User: The target is a DUF1488 family protein from Paraburkholderia tropica, possibly a single domain of it.

Target sequence: MLISFPADPLPQVNRRVLSFYVLVDSVDIVCEISFEALEDHFGVNTRSGQSVVDAFHAHREEFASLVGHTVSHRLHGRRCQIFSRDIVYARAERHA

Starting antibody Fv: VH: EVQLVESGGGLVQPDGSLRLSCAVSGYSSGSSIPINWIRQTPGKGLEWVASVDTKDFEQYNPSVKGRITISRDGSKNTFYLQMNSLRAEDTAVYYCAKDGDGFTLTGFDVWGQGTLVTVSS VL: DIQLTQSPSSLSASVGDRVTITCRASKSYPPGVDLLINWYQQKPGRAPKLLIYATSNLQSGVPSRFSGSGSGTHFTLTISSLQPEDFATYYCQQDENLPHTFGQGTKVEIK

Co-folded model of the target and the binder:
């Protein structure tokens, strides 16, 4: 499975969700992660959209790994919603 | 049973200021709800203006950024839209509306009745 | 920005007619991911009322004669058998991308 982040579209924040775009085996997917999950598992300051986007870029490798563990069971159409339990599971898999 | 009521509309001169209020009722917890302001004119239809979420994250339409500020009071049951440097194109009915429930985007499921802002020349 | 264009801008219909309203988005974003569209009904002097969210989901309390469908950049609202209370203006909306945008509206009038 080849996972990459395209240069465009850029990640965006809408309401309580960070949306970021990923190529999985050359297929475009939109991934969504809640502000709650970002705060709880990445310590993200969600006071501004820029701080959330900056945190995404600071954690790019972990987000790539998370997509790799999640897409096989969270993908519905071209959308992948990532929940807190997916983060916990993905981190546990790395250390099992 | 959530209800939203706007107030504070009226006649204002160009380059003037006005503060709109959105009172929320029927909400049983002390938590805030996510609120949007949408305005409507006969010429431009419906236009989303601004939002604030349950964590005080504010977002604005670029068309109004720098002139309009959304906020809430400390009790989290009243929301404000502060409008400065008003122009004729800001004349509209202003609605507050809440996001639908859930994780994904679900439209605006509850709206107030609207308050009219008129900017006279 | 994603521009939404409705057609027709207005129509005249009789009670019992099947009515279809189209909404076209200026782009899908990214390519290959369907845009999600909401539909609202508005009567004169009243706020919009949500009918359909995320393209095809019927909002609670909305009659089943309303349905939504579409994919890519082409979406429709259908009223299967028009009722007297359905004469109103209908708006499509996207709330997936900022700024959130609305179509210009479609007025459904009595014939």
């Amino acid at each position: 499975m080849l996972i990459s982040f395209p240069a465009d579209p850029l990640p965006q924040v809408n309401r309580r969700v960070l949306s970021f775009y990923v190529l999985v085996d050359s297929v475009d997917i939109v991934c969504e992660i809640s502000f709650e999950a970002l705060e709880d598992h990445f310590g993200v300051n969600t006071r501004s959209g820029q701080s959330v986007v900056d945190a995404f870029h600071a954690h790019r490798e972990e987000f790539a790994s998370l997509v790799g563990h999640t897409v096989s069971h969270r993908l519905h159409g071209r959308r992948c919603q990532i929940f807190s339990r997916d983060i916990v599971y993905a981190r546990a898999e790395r250390h099992a | 049973e959530v209800q939203l009521v706007e107030s504070g509309g009226g006649l204002v001169q160009p380059d003037g200021s006005l503060r709109l209020s959105c009172a929320v009722s029927g909400y049983s917890s002390g938590s805030s709800i996510p609120i949007n302001w949408i305005r409507q004119t006969p010429g431009k239809g419906l236009e989303w203006v601004a939002s604030v979420d349950t964590k005080d994250f504010e977002q604005y339409n670029p068309s109004v950024k720098g002139r309009i500020t959304i906020s809430r009071d400390g009790s989290k049951n009243t929301f404000y839209l502060q409008m400065n440097s008003l122009r004729a194109e800001d004349t509209a009915v202003y609605y507050c509306a809440k996001d639908g429930d859930g994780f994904t985007l679900t439209g605006f499921d509850v709206w107030g009745q609207g308050t009219l802002v008129t900017v006279s020349s | 920005d994603i521009q939404l264009t409705q057609s027709p801008s207005s129509l005249s219909a009789s009670v019992g007619d099947r009515v279809t309203i189209t909404c076209r988005a200026s782009k899908s974003y990214p390519p290959g991911v369907d845009l999600l569209i909401n539909w609202y009904q508005q009567k004169p002097g009243r706020a919009p009322k949500l009918l359909i969210y995320a393209t095809s989901n019927l909002q609670s309390g909305v009659p089943s004669r309303f349905s939504g469908s579409g994919s890519g950049t082409h979406f429709t609202l259908t009223i299967s058998s028009l009722q007297p209370e359905d004469f109103a203006t209908y708006y499509c909306q996207q709330d997936e991308n900022l700024p959130h945008t609305f179509g210009q509206g479609t007025k459904v009038e009595i014939k």

Where does the antibody sit?

Reply: Mostly on strands and loops around target Gln12 to Arg16, with Pro9, Tyr21 and Arg79 toward the light chain and helical Phe35 toward the heavy chain. Antibody residues carry H: for heavy or L: for light, and unprefixed residues are the target's. Numbering is sequential along each chain. All structures and binding effects here are computed estimates that no experiment has tested.

User: Each round mutates the working design, the best so far. What does L:Leu98Phe do to the starting one?

Reply: The modelled interface is about the same, so leucine stays. In CDR-L3, leucine rests against Asn14, whereas phenylalanine hydrogen-bonds to Gln12 through its own backbone. That bond needs no aromatic ring, and the extra bulk brings no evident benefit.

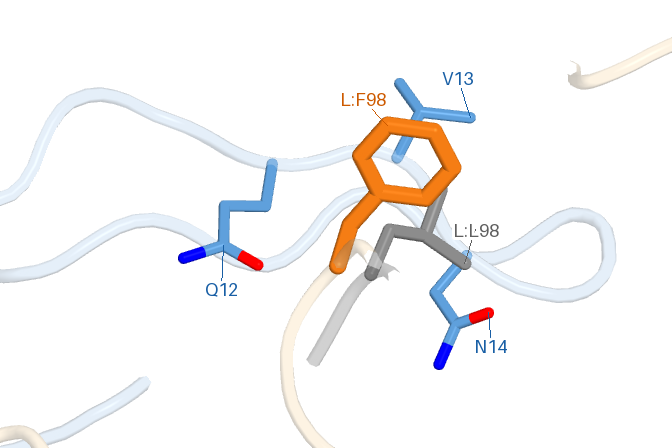
L:Leu98Phe beside Gln12, Val13 and Asn14, with the old side chain gray, the new one orange and target residues blue. Each close-up shows one of several predicted models, with close polar atoms joined by dashes; some don't hold up in repeat predictions, and the text doesn't count them.

User: And its neighbour, L:Asn97Ser?

Reply: This leaves the modelled interface essentially unchanged and is not kept. Asparagine hydrogen-bonds to Gln12, while the shorter serine only grazes Gln12 and Asn14. Elsewhere, H:Thr104 gains contact with Glu32. Either the lost bond matters little or the new contact offsets it.

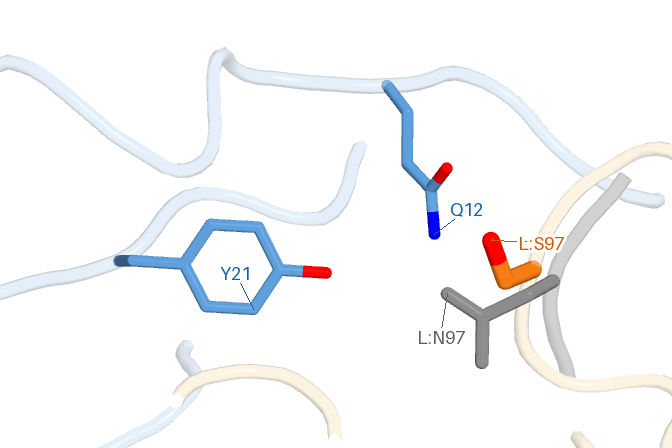
L:Asn97Ser with target Gln12 and Tyr21.

User: What happens with H:Phe57Asp?

Reply: The modelled interface deteriorates, and phenylalanine stays. Its ring, in CDR-H2, lies against Val13, Phe35 and the stretch from Arg47 to Gly49. The variant cannot be placed reliably, so its contacts are unknown. A small, charged side chain probably suits this partly hydrophobic patch poorly, since burying a carboxylate strips away its water.

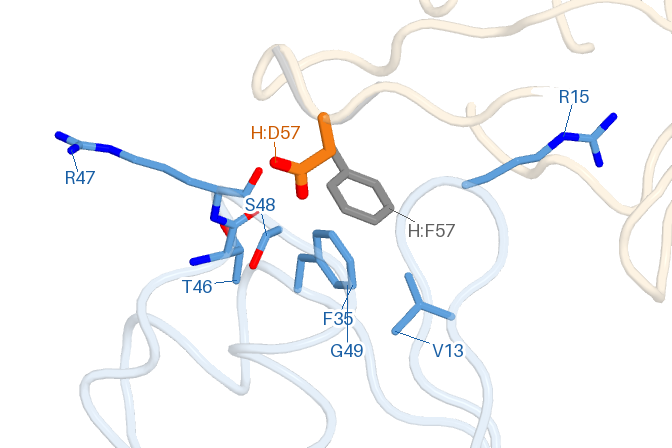
H:Phe57Asp laid onto the earlier design's pose, near target Val13, Phe35 and Arg47 to Gly49.

User: How about H:Phe57Val + H:Leu105Tyr + L:Leu36Trp?

Reply: Here the modelled interface deteriorates sharply, and all three are dropped. Beforehand, H:Phe57 covers the Val13 and Phe35 patch, H:Leu105 in CDR-H3 skims Asn14 and Arg15, and L:Leu36 in CDR-L1 leans on Arg79. No dependable pose emerges afterward. Valine may be too short, or the new rings may crowd the site, but no single mutation can be blamed.

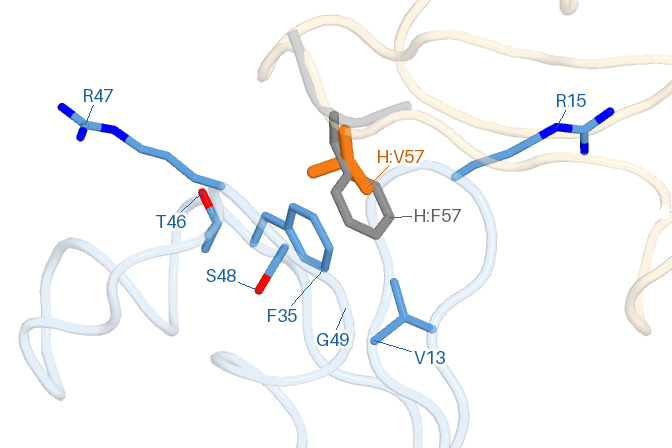
H:Phe57Val laid onto the earlier design's pose, near target Val13, Arg15 and Phe35.

User: What comes of H:Ser32Ile?

Reply: The modelled interface improves, making this the working design. Neither residue at this CDR-H1 position touches the target steadily, so direct contacts do not explain it. Elsewhere, H:Gly102 gains a backbone-to-backbone hydrogen bond with Arg15, the L:Asp95 backbone also bonds to Arg15, and H:Phe103 meets Val17. The H:Asp99 salt bridge to Arg15 is lost, as are contacts of H:Phe103 with Ser34 and L:Pro30 with Pro9. Isoleucine may act indirectly, by shifting nearby loops.

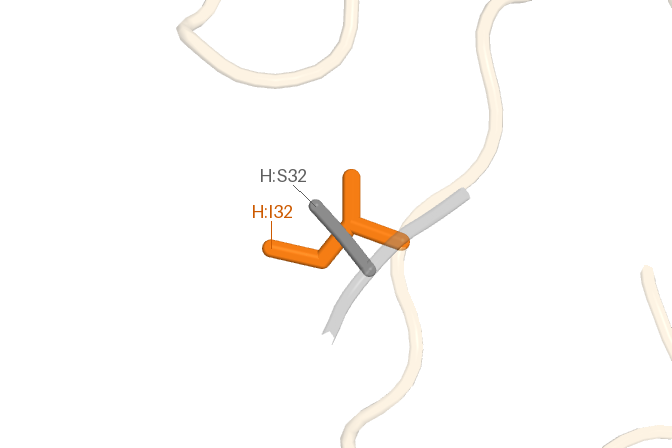
H:Ser32Ile, with no target residue close enough to draw.

User: What about L:Gly32His?

Reply: The modelled interface improves again, and histidine joins the working design. Glycine, in CDR-L1, hardly reaches Arg78, whereas histidine settles against Asp28, which L:Pro30 releases. L:Tyr29 gains a hydrogen bond to the Leu10 backbone and contact with Gln12, and the H:Asp99 salt bridge returns. A polar ring plausibly suits the acidic Asp28, though these surrounding changes may contribute too.

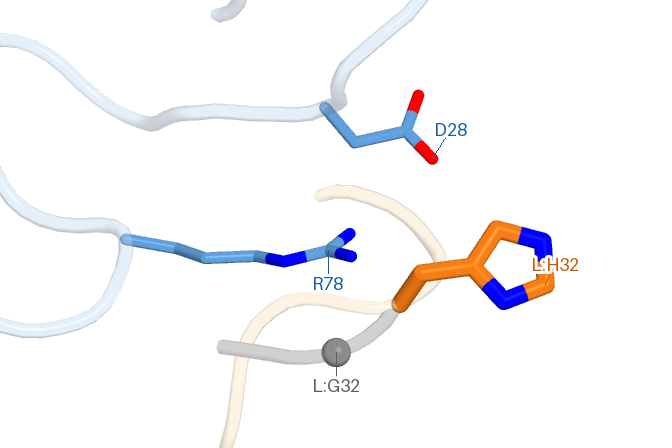
L:Gly32His with target Asp28 and Arg78.

User: And L:Val33Ala, next door?

Reply: With alanine the modelled interface deteriorates, so valine remains. Valine nestles among Asp28, Ile29, Arg78 and Arg79, while alanine keeps only Arg78. L:His32 also leaves Asp28, L:Pro31 leaves Pro9, and L:Tyr29 loses its Leu10 bond. New contacts of L:Tyr29 with Tyr21 and L:Pro30 with Ile29 apparently fail to compensate. The branched side chain seems to brace the whole loop.

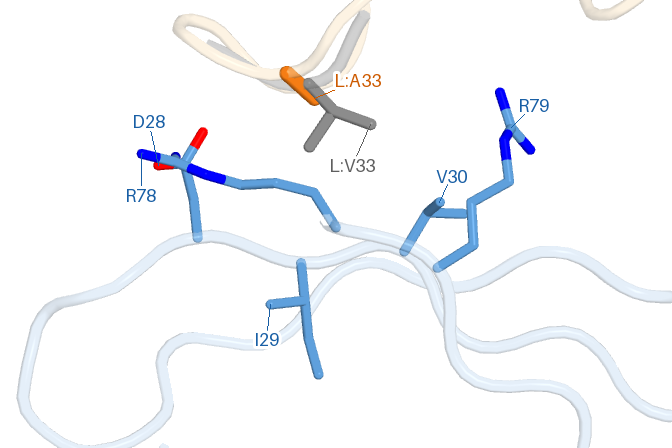
L:Val33Ala among target Asp28, Ile29, Val30, Arg78 and Arg79.

User: How does L:Pro30Phe + L:Asn97Ile + L:His100Tyr fare?

Reply: The modelled interface improves, and all three are carried forward. Phenylalanine keeps proline's contacts with Pro9, Tyr21 and Val30 and extends to Gln12 and Ser19. In CDR-L3, tyrosine presses on Asn14 and hydrogen-bonds to it, where histidine only brushes Asn14 and Arg15. Isoleucine touches Gln12 less than asparagine does.

Meanwhile, H:Gln59 gains a bond to the Arg15 backbone, H:Phe57 trades Arg47 and Gly49 for Arg16, and H:Asp53 leaves Arg16. The larger aromatics plausibly fill spare room, but this round cannot separate their contributions.

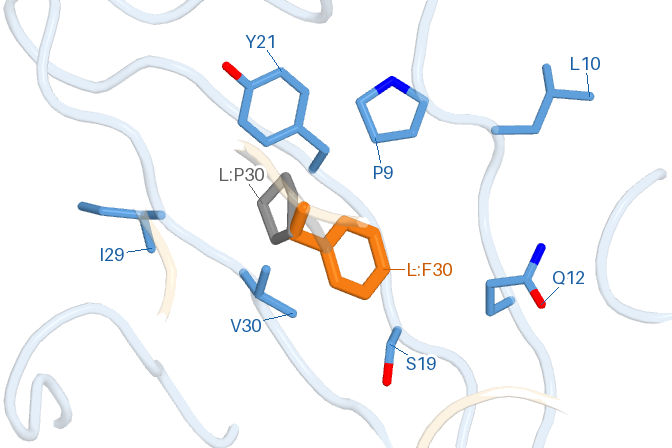
L:Pro30Phe with target Pro9, Gln12, Ser19, Tyr21 and Val30.

User: What does L:Leu36Glu do?

Reply: The modelled interface holds level, and leucine is retained. Leucine lies against Arg79, which glutamate scarcely touches. Although the charges are complementary, no salt bridge appears, so placing an acid near an arginine does not ensure that they pair.

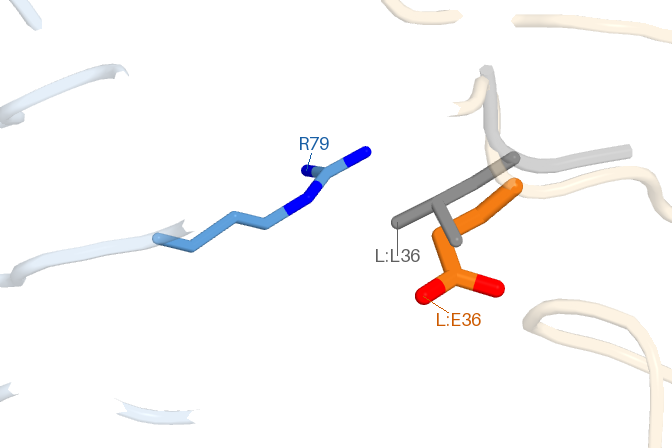
L:Leu36Glu beside target Arg79.

User: And L:Tyr29Val?

Reply: The modelled interface deteriorates, so the working design keeps tyrosine. This CDR-L1 residue sits against Pro9 and Gln12 and hydrogen-bonds to both Gln12 and the Leu10 backbone. Valine makes only glancing contact with Pro9 and Gln12, although H:Phe103 regains Ser34. The position probably needs tyrosine's reach and hydrogen bonding.

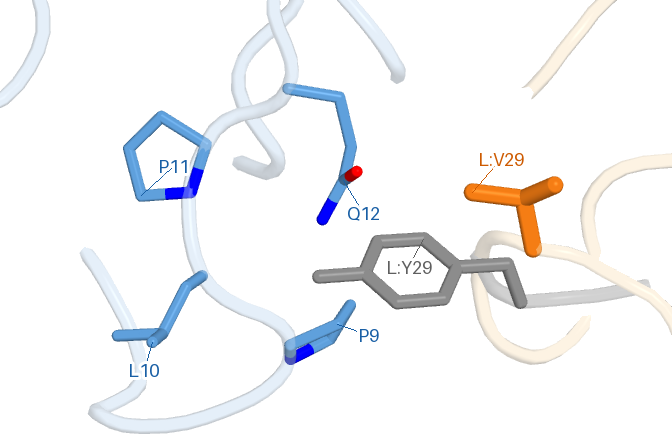
L:Tyr29Val along target Pro9 to Gln12.

User: What is the effect of H:Phe103Met?

Reply: There is little change in the modelled interface, and phenylalanine stays. From CDR-H3, its ring contacts Val17, Glu32, Ile33, Gln81 and Phe83. Methionine keeps all but Ile33, suggesting that hydrophobic bulk matters more here than aromaticity.

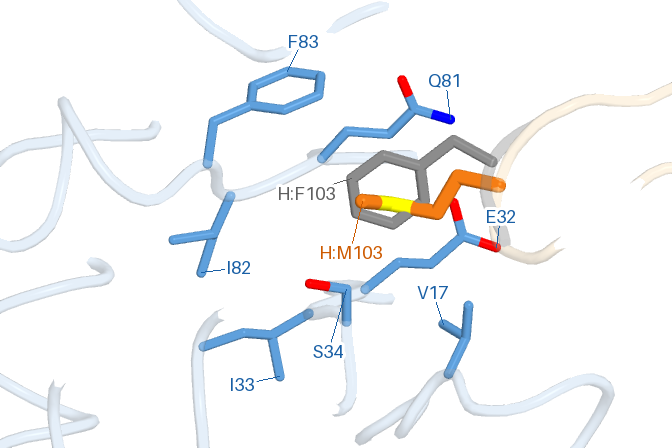
H:Phe103Met with target Val17, Glu32, Ile33, Gln81 and Phe83.

User: How about L:Asp34Asn?

Reply: The modelled interface comes out much the same, and the mutation is not adopted. Both residues hydrogen-bond to Arg79 through their own CDR-L1 backbone, which likely explains why removing the charge matters little. L:Val33 picks up Ile29 without evident benefit.

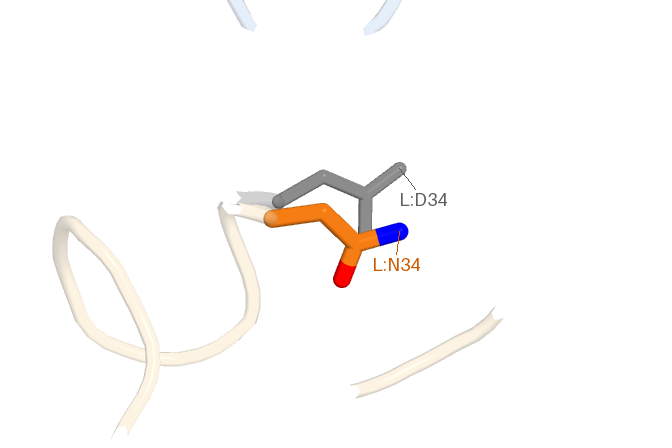
L:Asp34Asn, with no target residue near enough to be shown.

User: What happens with H:Lys55Arg + H:Thr106Gln + L:Leu98Asp?

Reply: The modelled interface deteriorates, and none is kept. In CDR-H2, lysine rests on Arg16, whereas arginine forms salt bridges with Glu36, Glu39 and Asp40. L:Leu98 only skims Val13 and Asn14, while aspartate bonds to Asn14 through its own backbone and also to the Arg15 backbone. Neither H:Thr106 nor its replacement in CDR-H3 has steady target contact.

H:Asp53 gains a salt bridge to Arg16, and H:Phe103 meets Ser34. However, H:Phe57 loses Val13, and both H:Gln59 and H:Asp99 lose their bonds to Arg15. The new charge pairs may be worth less than those central contacts, though the responsible mutation is not isolated.

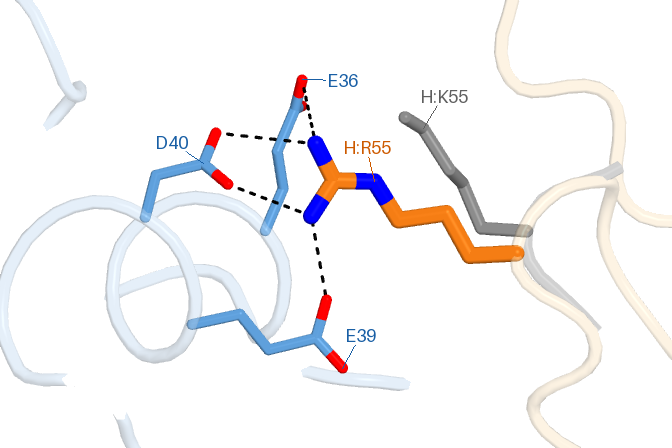
H:Lys55Arg near target Glu36, Glu39 and Asp40, with the old binder laid onto the new pose.

User: What does L:Ile97Glu change?

Reply: The modelled interface is about as good as before, so isoleucine remains. Glutamate turns a faint contact with Gln12 into a hydrogen bond. H:Ile32 meets Arg16 and L:Val33 meets Ile29, but H:Lys55 sits close to the like charge of Arg16. These effects may cancel, and together with the serine result they suggest a tolerant position.

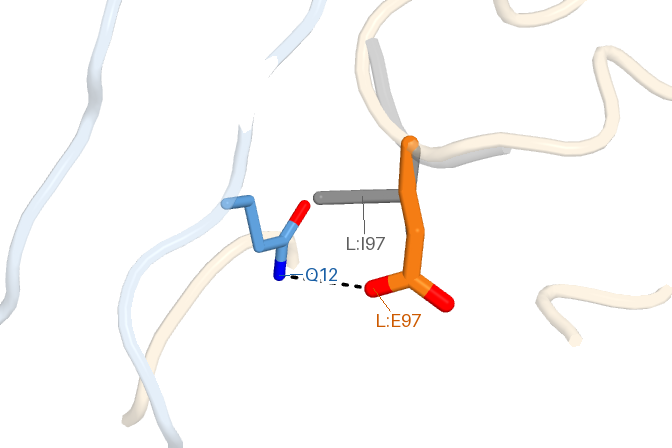
L:Ile97Glu beside target Gln12.

User: And H:Gln59Tyr?

Reply: The modelled interface deteriorates severely, and glutamine stays. From CDR-H2, it hydrogen-bonds to Asn14 and the Arg15 backbone, while tyrosine merely grazes Arg15 and Arg16. H:Phe57 loses Val13 and Phe35, and H:Gly102 loses its backbone bond with Arg15, although H:Asp53 gains contact with Arg16. The bulky ring probably cannot reproduce the amide's bonds and displaces its neighbours.

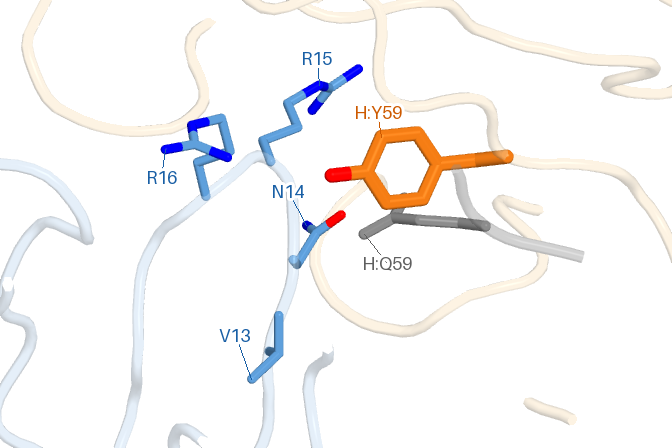
H:Gln59Tyr along target Val13 to Arg16.

User: Which design comes out best overall?

Reply: The one carrying H:Ser32Ile + L:Pro30Phe + L:Gly32His + L:Asn97Ile + L:His100Tyr. Its modelled interface improves greatly over the start and is predicted with confidence.

Final sequence: VH: EVQLVESGGGLVQPDGSLRLSCAVSGYSSGSIIPINWIRQTPGKGLEWVASVDTKDFEQYNPSVKGRITISRDGSKNTFYLQMNSLRAEDTAVYYCAKDGDGFTLTGFDVWGQGTLVTVSS VL: DIQLTQSPSSLSASVGDRVTITCRASKSYFPHVDLLINWYQQKPGRAPKLLIYATSNLQSGVPSRFSGSGSGTHFTLTISSLQPEDFATYYCQQDEILPYTFGQGTKVEIK

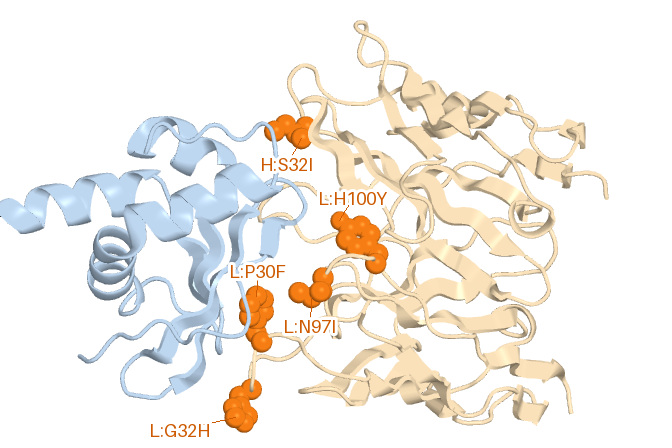
The whole final complex, with the target pale blue, the binder pale orange and side chains that differ from the start as orange spheres.

User: So what does this target want from a binder?

Reply: The predictions favor a polar centre around Asn14 and Arg15: a glutamine amide at H:Gln59, acids at H:Asp99 and L:Asp95, backbone bonds from CDR-H3, and a hydrogen-bonding ring at L:Tyr100. Nearby, L:Glu96 pairs with Arg79.

Around that centre they favor close packing, with an aromatic at H:Phe57 against Val13 and Phe35 and a large hydrophobic residue at H:Phe103. In CDR-L1, they favor L:Tyr29 on Pro9 and Gln12, L:His32 at Asp28 and branched L:Val33 beside Arg78 and Arg79. L:Phe30 covers the Tyr21 patch, though it and L:Tyr100 are supported only as part of a combination. H:Ile32 appears to help indirectly.

The predictions argue against shrinking L:Tyr29 or L:Val33, putting a small acid at H:Phe57, placing a bulky ring at H:Gln59, or trading the Arg15 bonds for outlying salt bridges.